Researcher: The target is a hemerythrin HHE cation binding domain-containing protein from Eubacteriales.

Target sequence: METMEMIHKEHRNIEAVLRVLKKEIVSLAIDQRVDKVMWAMSLAFIKDSVIDFHHLREREYFREYKLISLYESSSEMLHTITEYHELVKFQYNKLVECWNLYQEGQTLARFNVMEEGEKLIHLLGASMLLEEKLFNLTTHECIVK

Starting antibody Fv, with heavy (HC) and light (LC) chains each numbered sequentially: VH: QVQLQESGPGLVKPSETLSLTCTVSGFSISNLAIHWVRQAPGKGLEWLGVIENPDYKYYNTPFTSRLTISVDTSKNQFSLKLSSVTAADTAVYYCARLGVTRGNHWGQGTLVTVSS VL: EIVLTQSPDFQSVTPKEKVTITCRASQSVYIDLHWYQQKPDQSPKLLIKHAFTLKSGIPSRFSGSGSGTDFTLTINSLEAEDAATYYCQQSQSDPKTFGQGTKLEIK

Structure prediction before any mutation:
Amino acid sequence: METMEMIHKEHRNIEAVLRVLKKEIVSLAIDQRVDKVMWAMSLAFIKDSVIDFHHLREREYFREYKLISLYESSSEMLHTITEYHELVKFQYNKLVECWNLYQEGQTLARFNVMEEGEKLIHLLGASMLLEEKLFNLTTHECIVK
Amino acid sequence: QVQLQESGPGLVKPSETLSLTCTVSGFSISNLAIHWVRQAPGKGLEWLGVIENPDYKYYNTPFTSRLTISVDTSKNQFSLKLSSVTAADTAVYYCARLGVTRGNHWGQGTLVTVSS
Amino acid sequence: EIVLTQSPDFQSVTPKEKVTITCRASQSVYIDLHWYQQKPDQSPKLLIKHAFTLKSGIPSRFSGSGSGTDFTLTINSLEAEDAATYYCQQSQSDPKTFGQGTKLEIK
Repeated sequence: METMEMIHKEHRNIEAVLRVLKKEIVSLAIDQRVDKVMWAMSLAFIKDSVIDFHHLREREYFREYKLISLYESSSEMLHTITEYHELVKFQYNKLVECWNLYQEGQTLARFNVMEEGEKLIHLLGASMLLEEKLFNLTTHECIVK
Repeated sequence: QVQLQESGPGLVKPSETLSLTCTVSGFSISNLAIHWVRQAPGKGLEWLGVIENPDYKYYNTPFTSRLTISVDTSKNQFSLKLSSVTAADTAVYYCARLGVTRGNHWGQGTLVTVSS
Repeated sequence: EIVLTQSPDFQSVTPKEKVTITCRASQSVYIDLHWYQQKPDQSPKLLIKHAFTLKSGIPSRFSGSGSGTDFTLTINSLEAEDAATYYCQQSQSDPKTFGQGTKLEIK
């Protein structure tokens, strides 16, 4: 239960970073304005705090709940969430590749940064919605371990 | 692998009860979610309801007074009963798993005609 | 109940052309929107899950986009075998719902 509250708080923090990243992507694609510190902080947060920490913690939390495996609907949600965590890793790498090309002088890469960045933001948003949906199922059941 | 097969009478008289069976093979049905979907001739897909074990059922609003969905785990069967049928209930009836990651499986469908 | 409205209801299309089908939800379904293909006398077949994820084995000419209320299915370079009726379906909440369908024919 304390872990669930931490995960919900982590989702609020992720959403805040995604709003910042969305603004930076638009600023780059439209105006070619770059806040290098904000880009570095946002990319580091997504890699270290989301991909390598938050997603791992969520999967560990769900594995402890026997009820999830007893119902196809909840098992399907966990499989979907797991797929989305893998897609997030892939999409993050694509965004970083485009970002590196832009920083190396390929000015048209900014449109690829926008495209890949919006896909990443969308995937993370979608994943969090499914995660919270599944969390709600677990919080009302006091699941047997 | 997982196979779903609908069975039941092809013809039902108006005002009577339509009864269908969905037989599942390839999996234990104790933790499956089975949906019922119908399609009137030349028309679109209409979701009727779902059962996920005996504890969760949900019926589409127009059918809440007429529809019963059940499961018999000893026979690996799901059942649908629709009471007080009219010609508007003439359709192909499907049972289906509507998971999108692990299992999206549809039966072949069975046509039920409501006619006197 | 979440109503899904597709557009167009019917489209006659030349092979190799691009086809776009839209689905609008009456309230947000986030990404819990899936696309099915149904050929005459067959059961529906899942094409795209969660708005944009192509089901294994589906040709890459199919793609999906959108989130929230506005969704698009695209067929890049239509093939004759793509003549079928296409349905969007939401799984955000019960009751599950389908769009009314879009029938594609080949000219």

Modeller: Every structure and outcome here is a computed prediction, unconfirmed by experiment.

Researcher: What does LC Y30R, in CDR-L1, do?

Modeller: Predicted affinity decreases, so the starting design remains the incumbent. The tyrosine rests against target L129, whereas arginine lies against A126. An aromatic ring probably suits this nonpolar stretch of helix better than a charged side chain.

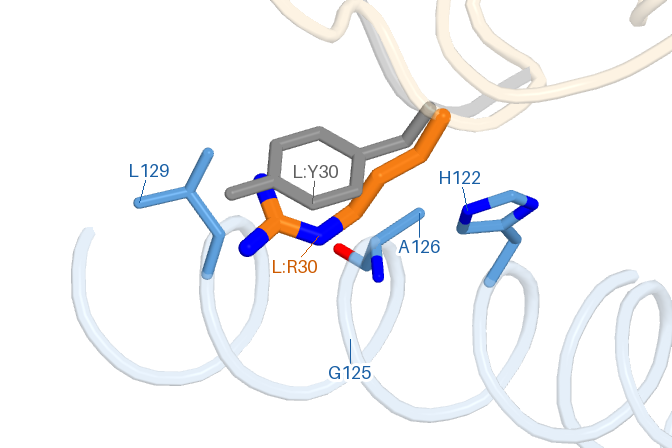
LC Y30R, with the old side chain in gray overlaid on the new pose, the new one in orange, and target H122, G125, A126 and L129 in blue. The close-ups each come from a single predicted structure, whose polar contacts are dashed; some don't hold up in repeat predictions, and the text doesn't count them.

Researcher: And HC V100P with HC T101S, in CDR-H3?

Modeller: This is expected to be a stronger binder and becomes the incumbent. Proline gives up valine's backbone hydrogen bond to target E76. Serine keeps threonine's contacts with target E76 and H79 but loses its bond to T80. These losses don't explain the gain; proline may stiffen the loop favorably, but neither substitution is tested alone.

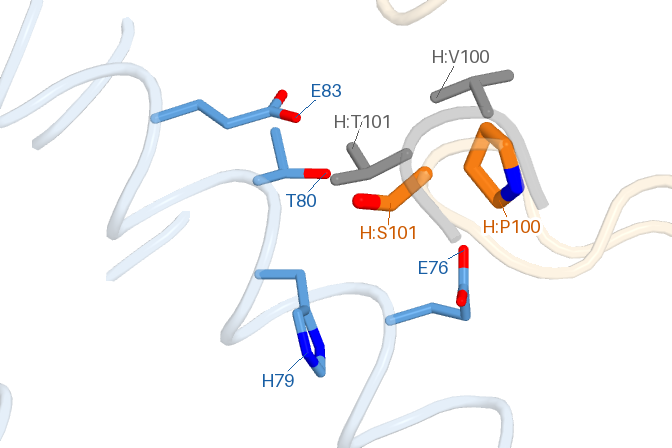
HC V100P and T101S beside target E76, H79, T80 and E83.

Researcher: How does LC F52P, in CDR-L2, fare?

Modeller: It lowers predicted affinity and is dropped. Phenylalanine lies against target Y84, H122 and A126, while proline only grazes H122, probably lacking the reach to cover that patch.

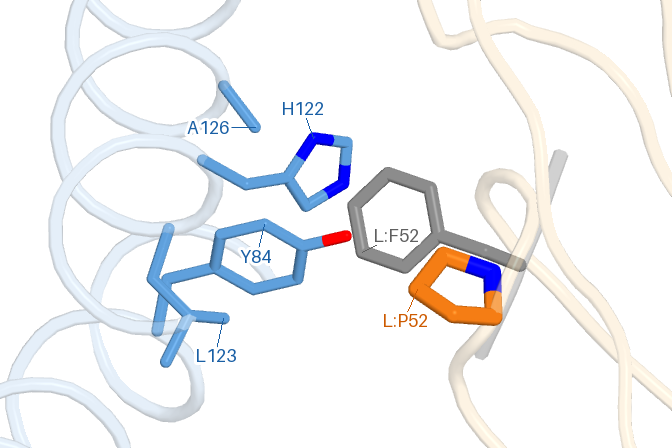
LC F52P with target Y84, H122, L123 and A126.

Researcher: What about HC A33H in CDR-H1 with HC E52L in CDR-H2?

Modeller: A weaker binder is expected, so the incumbent stays. Histidine touches target S73 but loses alanine's backbone hydrogen bond to E72. Leucine forfeits glutamate's hydrogen bonds to target E72 and S73. The pose also shifts, breaking the salt bridge between LC D32 and target K133. Either substitution could be responsible.

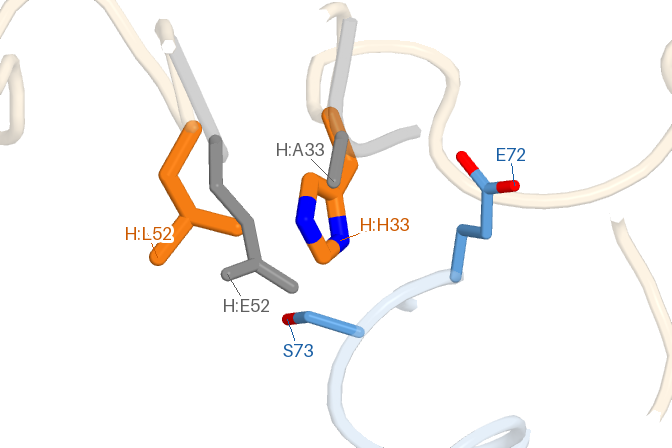
HC A33H and E52L near target E72 and S73, with the old binder overlaid on the new pose.

Researcher: Suppose HC E52L is paired with HC R102K, in CDR-H3?

Modeller: Predicted affinity falls sharply, and the pair is discarded. In the incumbent, HC E52 bonds to target E72 and S73, and HC R102 contacts target E76 and H79. The variant cannot be placed reliably, so its contacts are unknown.

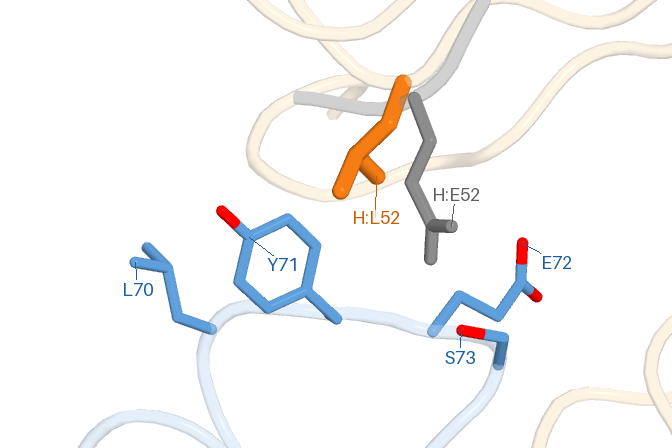
HC E52L superimposed on the earlier pose, beside target L70, Y71, E72 and S73.

Researcher: What happens with LC Y30W and LC I31D?

Modeller: A much weaker binder is expected, and neither is kept. The incumbent's tyrosine skims target L129, and its isoleucine sits against A126 and L130. A carboxylate beside those nonpolar residues could be costly, but no dependable pose emerges to support that inference.

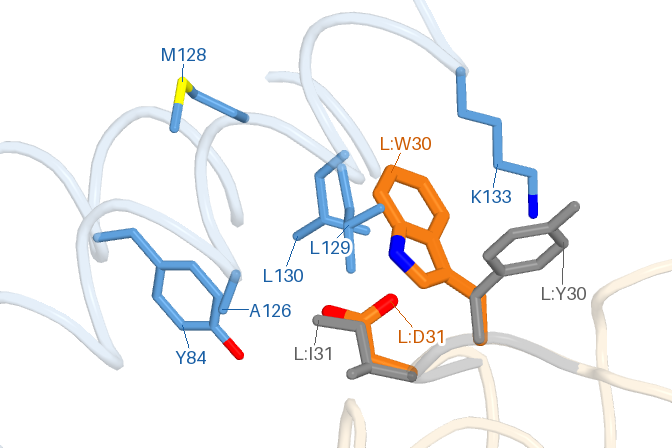
LC Y30W and I31D superimposed on the earlier pose, near target Y84, A126, L129 and L130.

Researcher: And LC F52L?

Modeller: Predicted affinity decreases, so phenylalanine stays. Leucine merely brushes target H122 and L123, losing the ring's packing on Y84, H122 and A126. Together with the proline trial, this suggests that a broad aromatic surface matters beyond simple hydrophobicity.

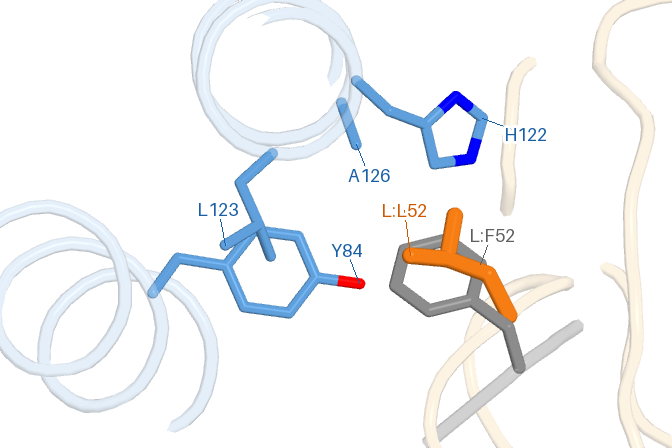
LC F52L with target Y84, H122, L123 and A126.

Researcher: How about HC R102K with LC H50W, in CDR-L2?

Modeller: The pair brings a large drop in predicted affinity and is set aside. Lysine retains arginine's contacts with target E76 and H79 and adds a hydrogen bond to S75. Tryptophan meets target T80, as histidine does. The contacts don't account for the drop.

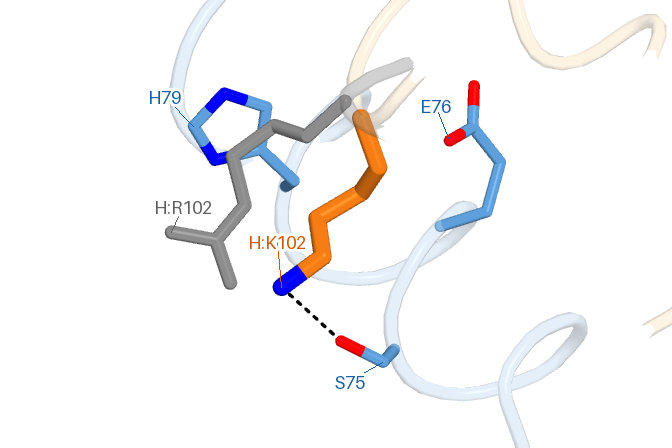
HC R102K beside target S75, E76 and H79.

Researcher: What comes of HC P54S in CDR-H2 with LC Q92L in CDR-L3?

Modeller: Predicted affinity is essentially unchanged, and the incumbent stands. Neither residue at HC 54 engages the target consistently. At LC 92, glutamine grazes target K133, and leucine grazes L129 and K133. Both positions appear peripheral.

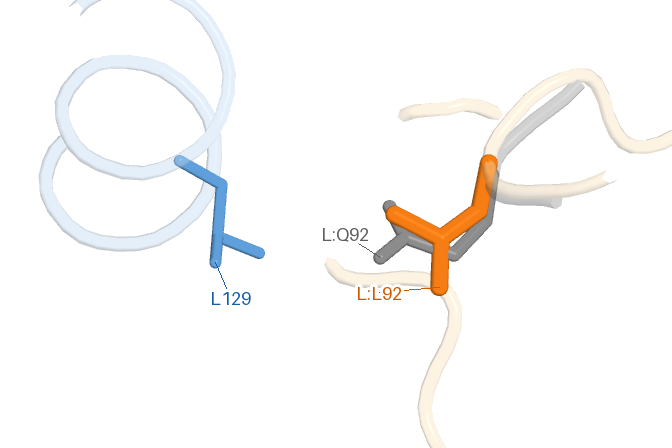
LC Q92L near target L129, with the old binder overlaid on the new pose.

Researcher: And HC P54S with HC G99R, in CDR-H3?

Modeller: Expected binding stays about level, so neither is adopted. Serine still makes no lasting contact. Where glycine skims target E76, arginine forms a salt bridge with E72. However, HC R102 and G103 lose their backbone bonds to target E76, which may cancel the benefit.

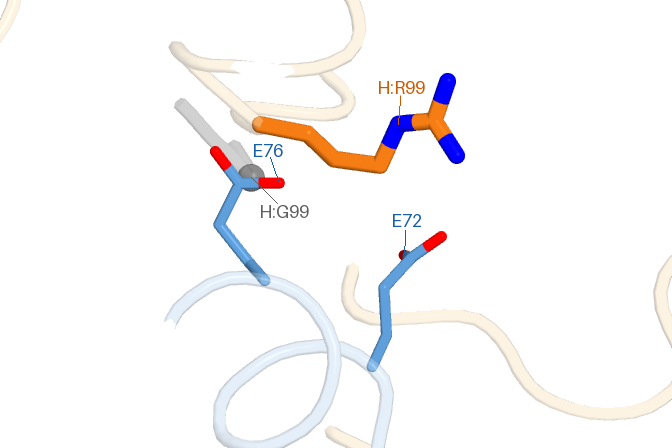
HC G99R with target E72 and E76.

Researcher: What does HC A33M do?

Modeller: Predicted affinity increases, making this the incumbent. Methionine preserves alanine's backbone bond to target E72 and adds packing against E72, S73 and E76. The pose shifts: HC N31 gains a bond to the backbone of target L70, while HC E52 loses its bonds to the target backbone. A flexible side chain may fit here more easily than histidine's ring, though histidine appears only alongside another substitution.

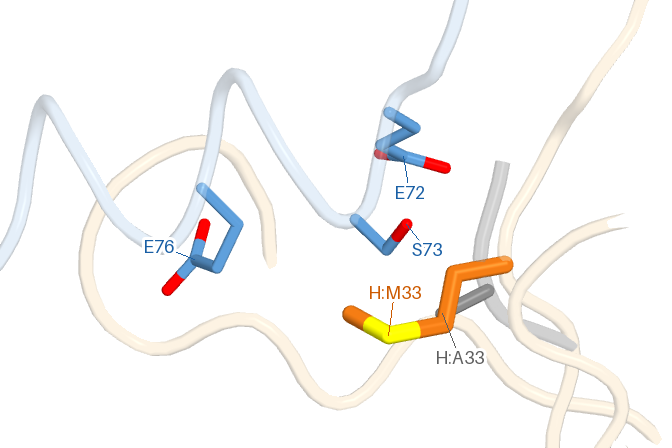
HC A33M beside target E72, S73 and E76, with the old binder overlaid on the new pose.

Researcher: How does HC S101N compare?

Modeller: It is expected to be a weaker binder and is not retained. In the incumbent's pose, serine hydrogen-bonds to target T80 and E83. Asparagine keeps the T80 bond and adds one to E76, but loses E83 and the packing on T80. The compact hydroxyl seems to fit this helix better.

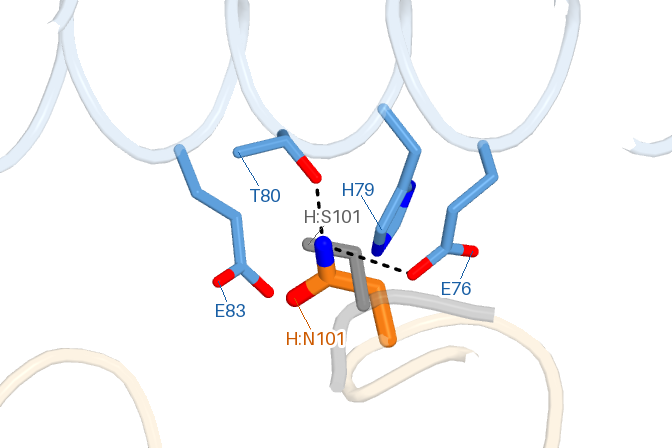
HC S101N with target E76, H79, T80 and E83.

Researcher: What about HC F27K, in CDR-H1, with LC I31F?

Modeller: Predicted affinity decreases steeply, leaving the incumbent in place. Lysine loses a glancing contact with target E72. At LC 31, phenylalanine keeps isoleucine's contacts with target H122 and L123 but loses Y84, and LC S67 parts from target H122. Crowding there or a disturbed CDR-H1 could each contribute.

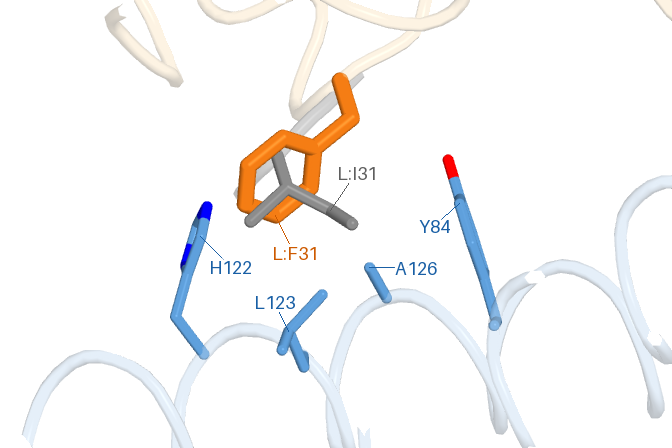
LC I31F among target Y84, H122, L123 and A126.

Researcher: And HC S101R?

Modeller: A far weaker binder is predicted, so serine stays. Arginine touches only target H79, giving up the bonds to E76, T80 and E83, and neighboring HC R102 loses its hold on target E76 and H79. As with asparagine, size is the likely problem, despite the nearby acids.

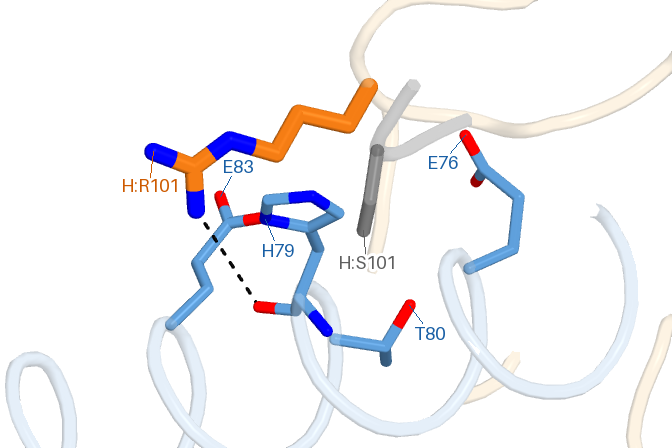
HC S101R with target E76, H79, T80 and E83.

Researcher: What follows from HC L32H, in CDR-H1, with LC Y30S?

Modeller: Predicted affinity drops greatly, and both are discarded. The incumbent's leucine leans on target E72, and its tyrosine spans H122, G125, A126 and L129. Serine could hardly cover that surface, but the variant's placement is too uncertain to assign a cause.

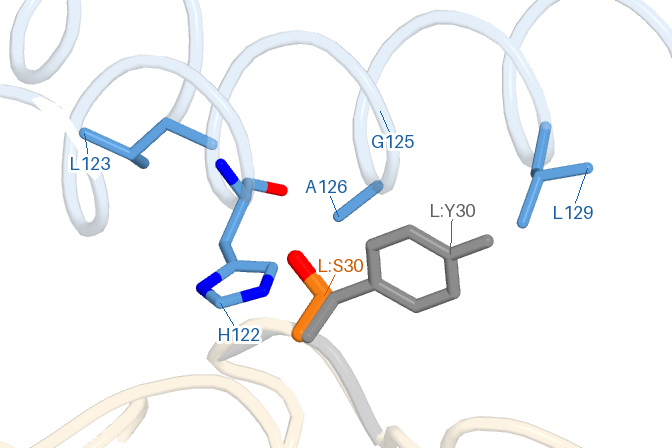
LC Y30S superimposed on the earlier pose, near target H122, G125, A126 and L129.

Researcher: How do LC D32M, in CDR-L1, and LC Q92L fare?

Modeller: The result is expected to be a stronger binder and becomes the incumbent. Methionine trades aspartate's hydrogen bond to target Y84 for nonpolar contact with A126 and L130, while LC H50 picks up a bond to target Y84. Leucine, like glutamine, only brushes target L129. The new packing is a plausible explanation, but no trial isolates it.

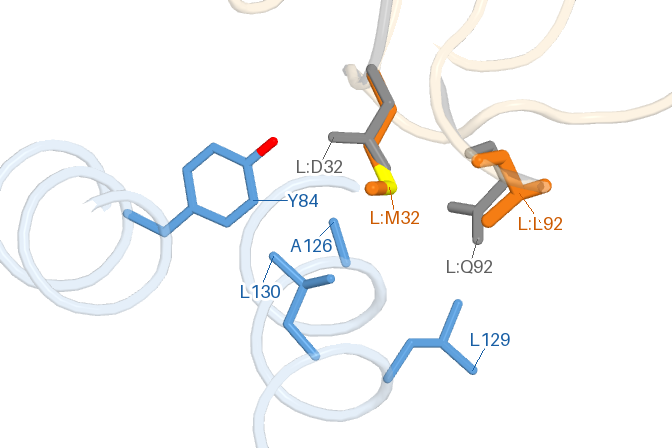
LC D32M and Q92L with target Y84, A126, L129 and L130.

Researcher: Which design is best overall?

Modeller: The one carrying HC A33M, V100P and T101S with LC D32M and Q92L. Its predicted affinity is far higher than the starting design's, and its interface is modelled with confidence.

Its sequence: VH: QVQLQESGPGLVKPSETLSLTCTVSGFSISNLMIHWVRQAPGKGLEWLGVIENPDYKYYNTPFTSRLTISVDTSKNQFSLKLSSVTAADTAVYYCARLGPSRGNHWGQGTLVTVSS VL: EIVLTQSPDFQSVTPKEKVTITCRASQSVYIMLHWYQQKPDQSPKLLIKHAFTLKSGIPSRFSGSGSGTDFTLTINSLEAEDAATYYCQQSLSDPKTFGQGTKLEIK

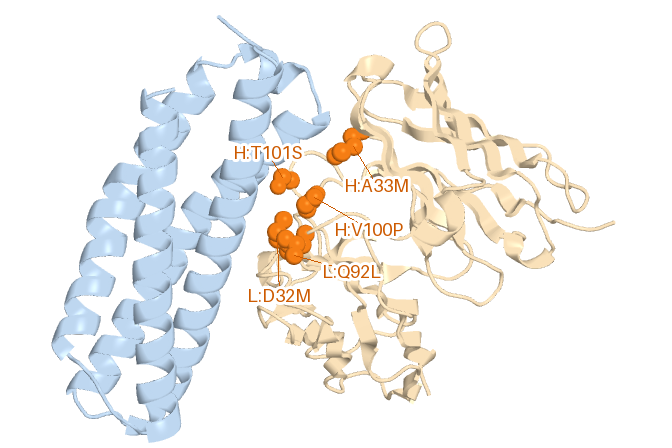
The whole final complex, with the target in pale blue, the binder in pale orange and the substituted side chains as orange spheres.

Researcher: What does this target want from a binder?

Modeller: The predictions favor a largely polar grip on target residues 70 to 83. HC N31 and M33 make backbone bonds to target E72, with methionine adding packing, and HC R97 supplies a salt bridge. A small hydroxyl side chain at HC 101 reaches target T80 and E83, HC R102 holds target S75, E76 and H79, and LC K49 pairs with target E83.

Around target Y84, L87 and residues 119 to 130, they favor nonpolar coverage: aromatics at LC 30 and 52, isoleucine at LC 31 and methionine at LC 32, with hydrogen bonds from LC H50 and S67.

They disfavor bulkier residues at HC 101, smaller nonaromatic ones at LC 52 and arginine at LC 30. HC E52L, HC R102K, LC H50W and replacements of LC I31 also warrant caution, though that evidence comes only from paired substitutions.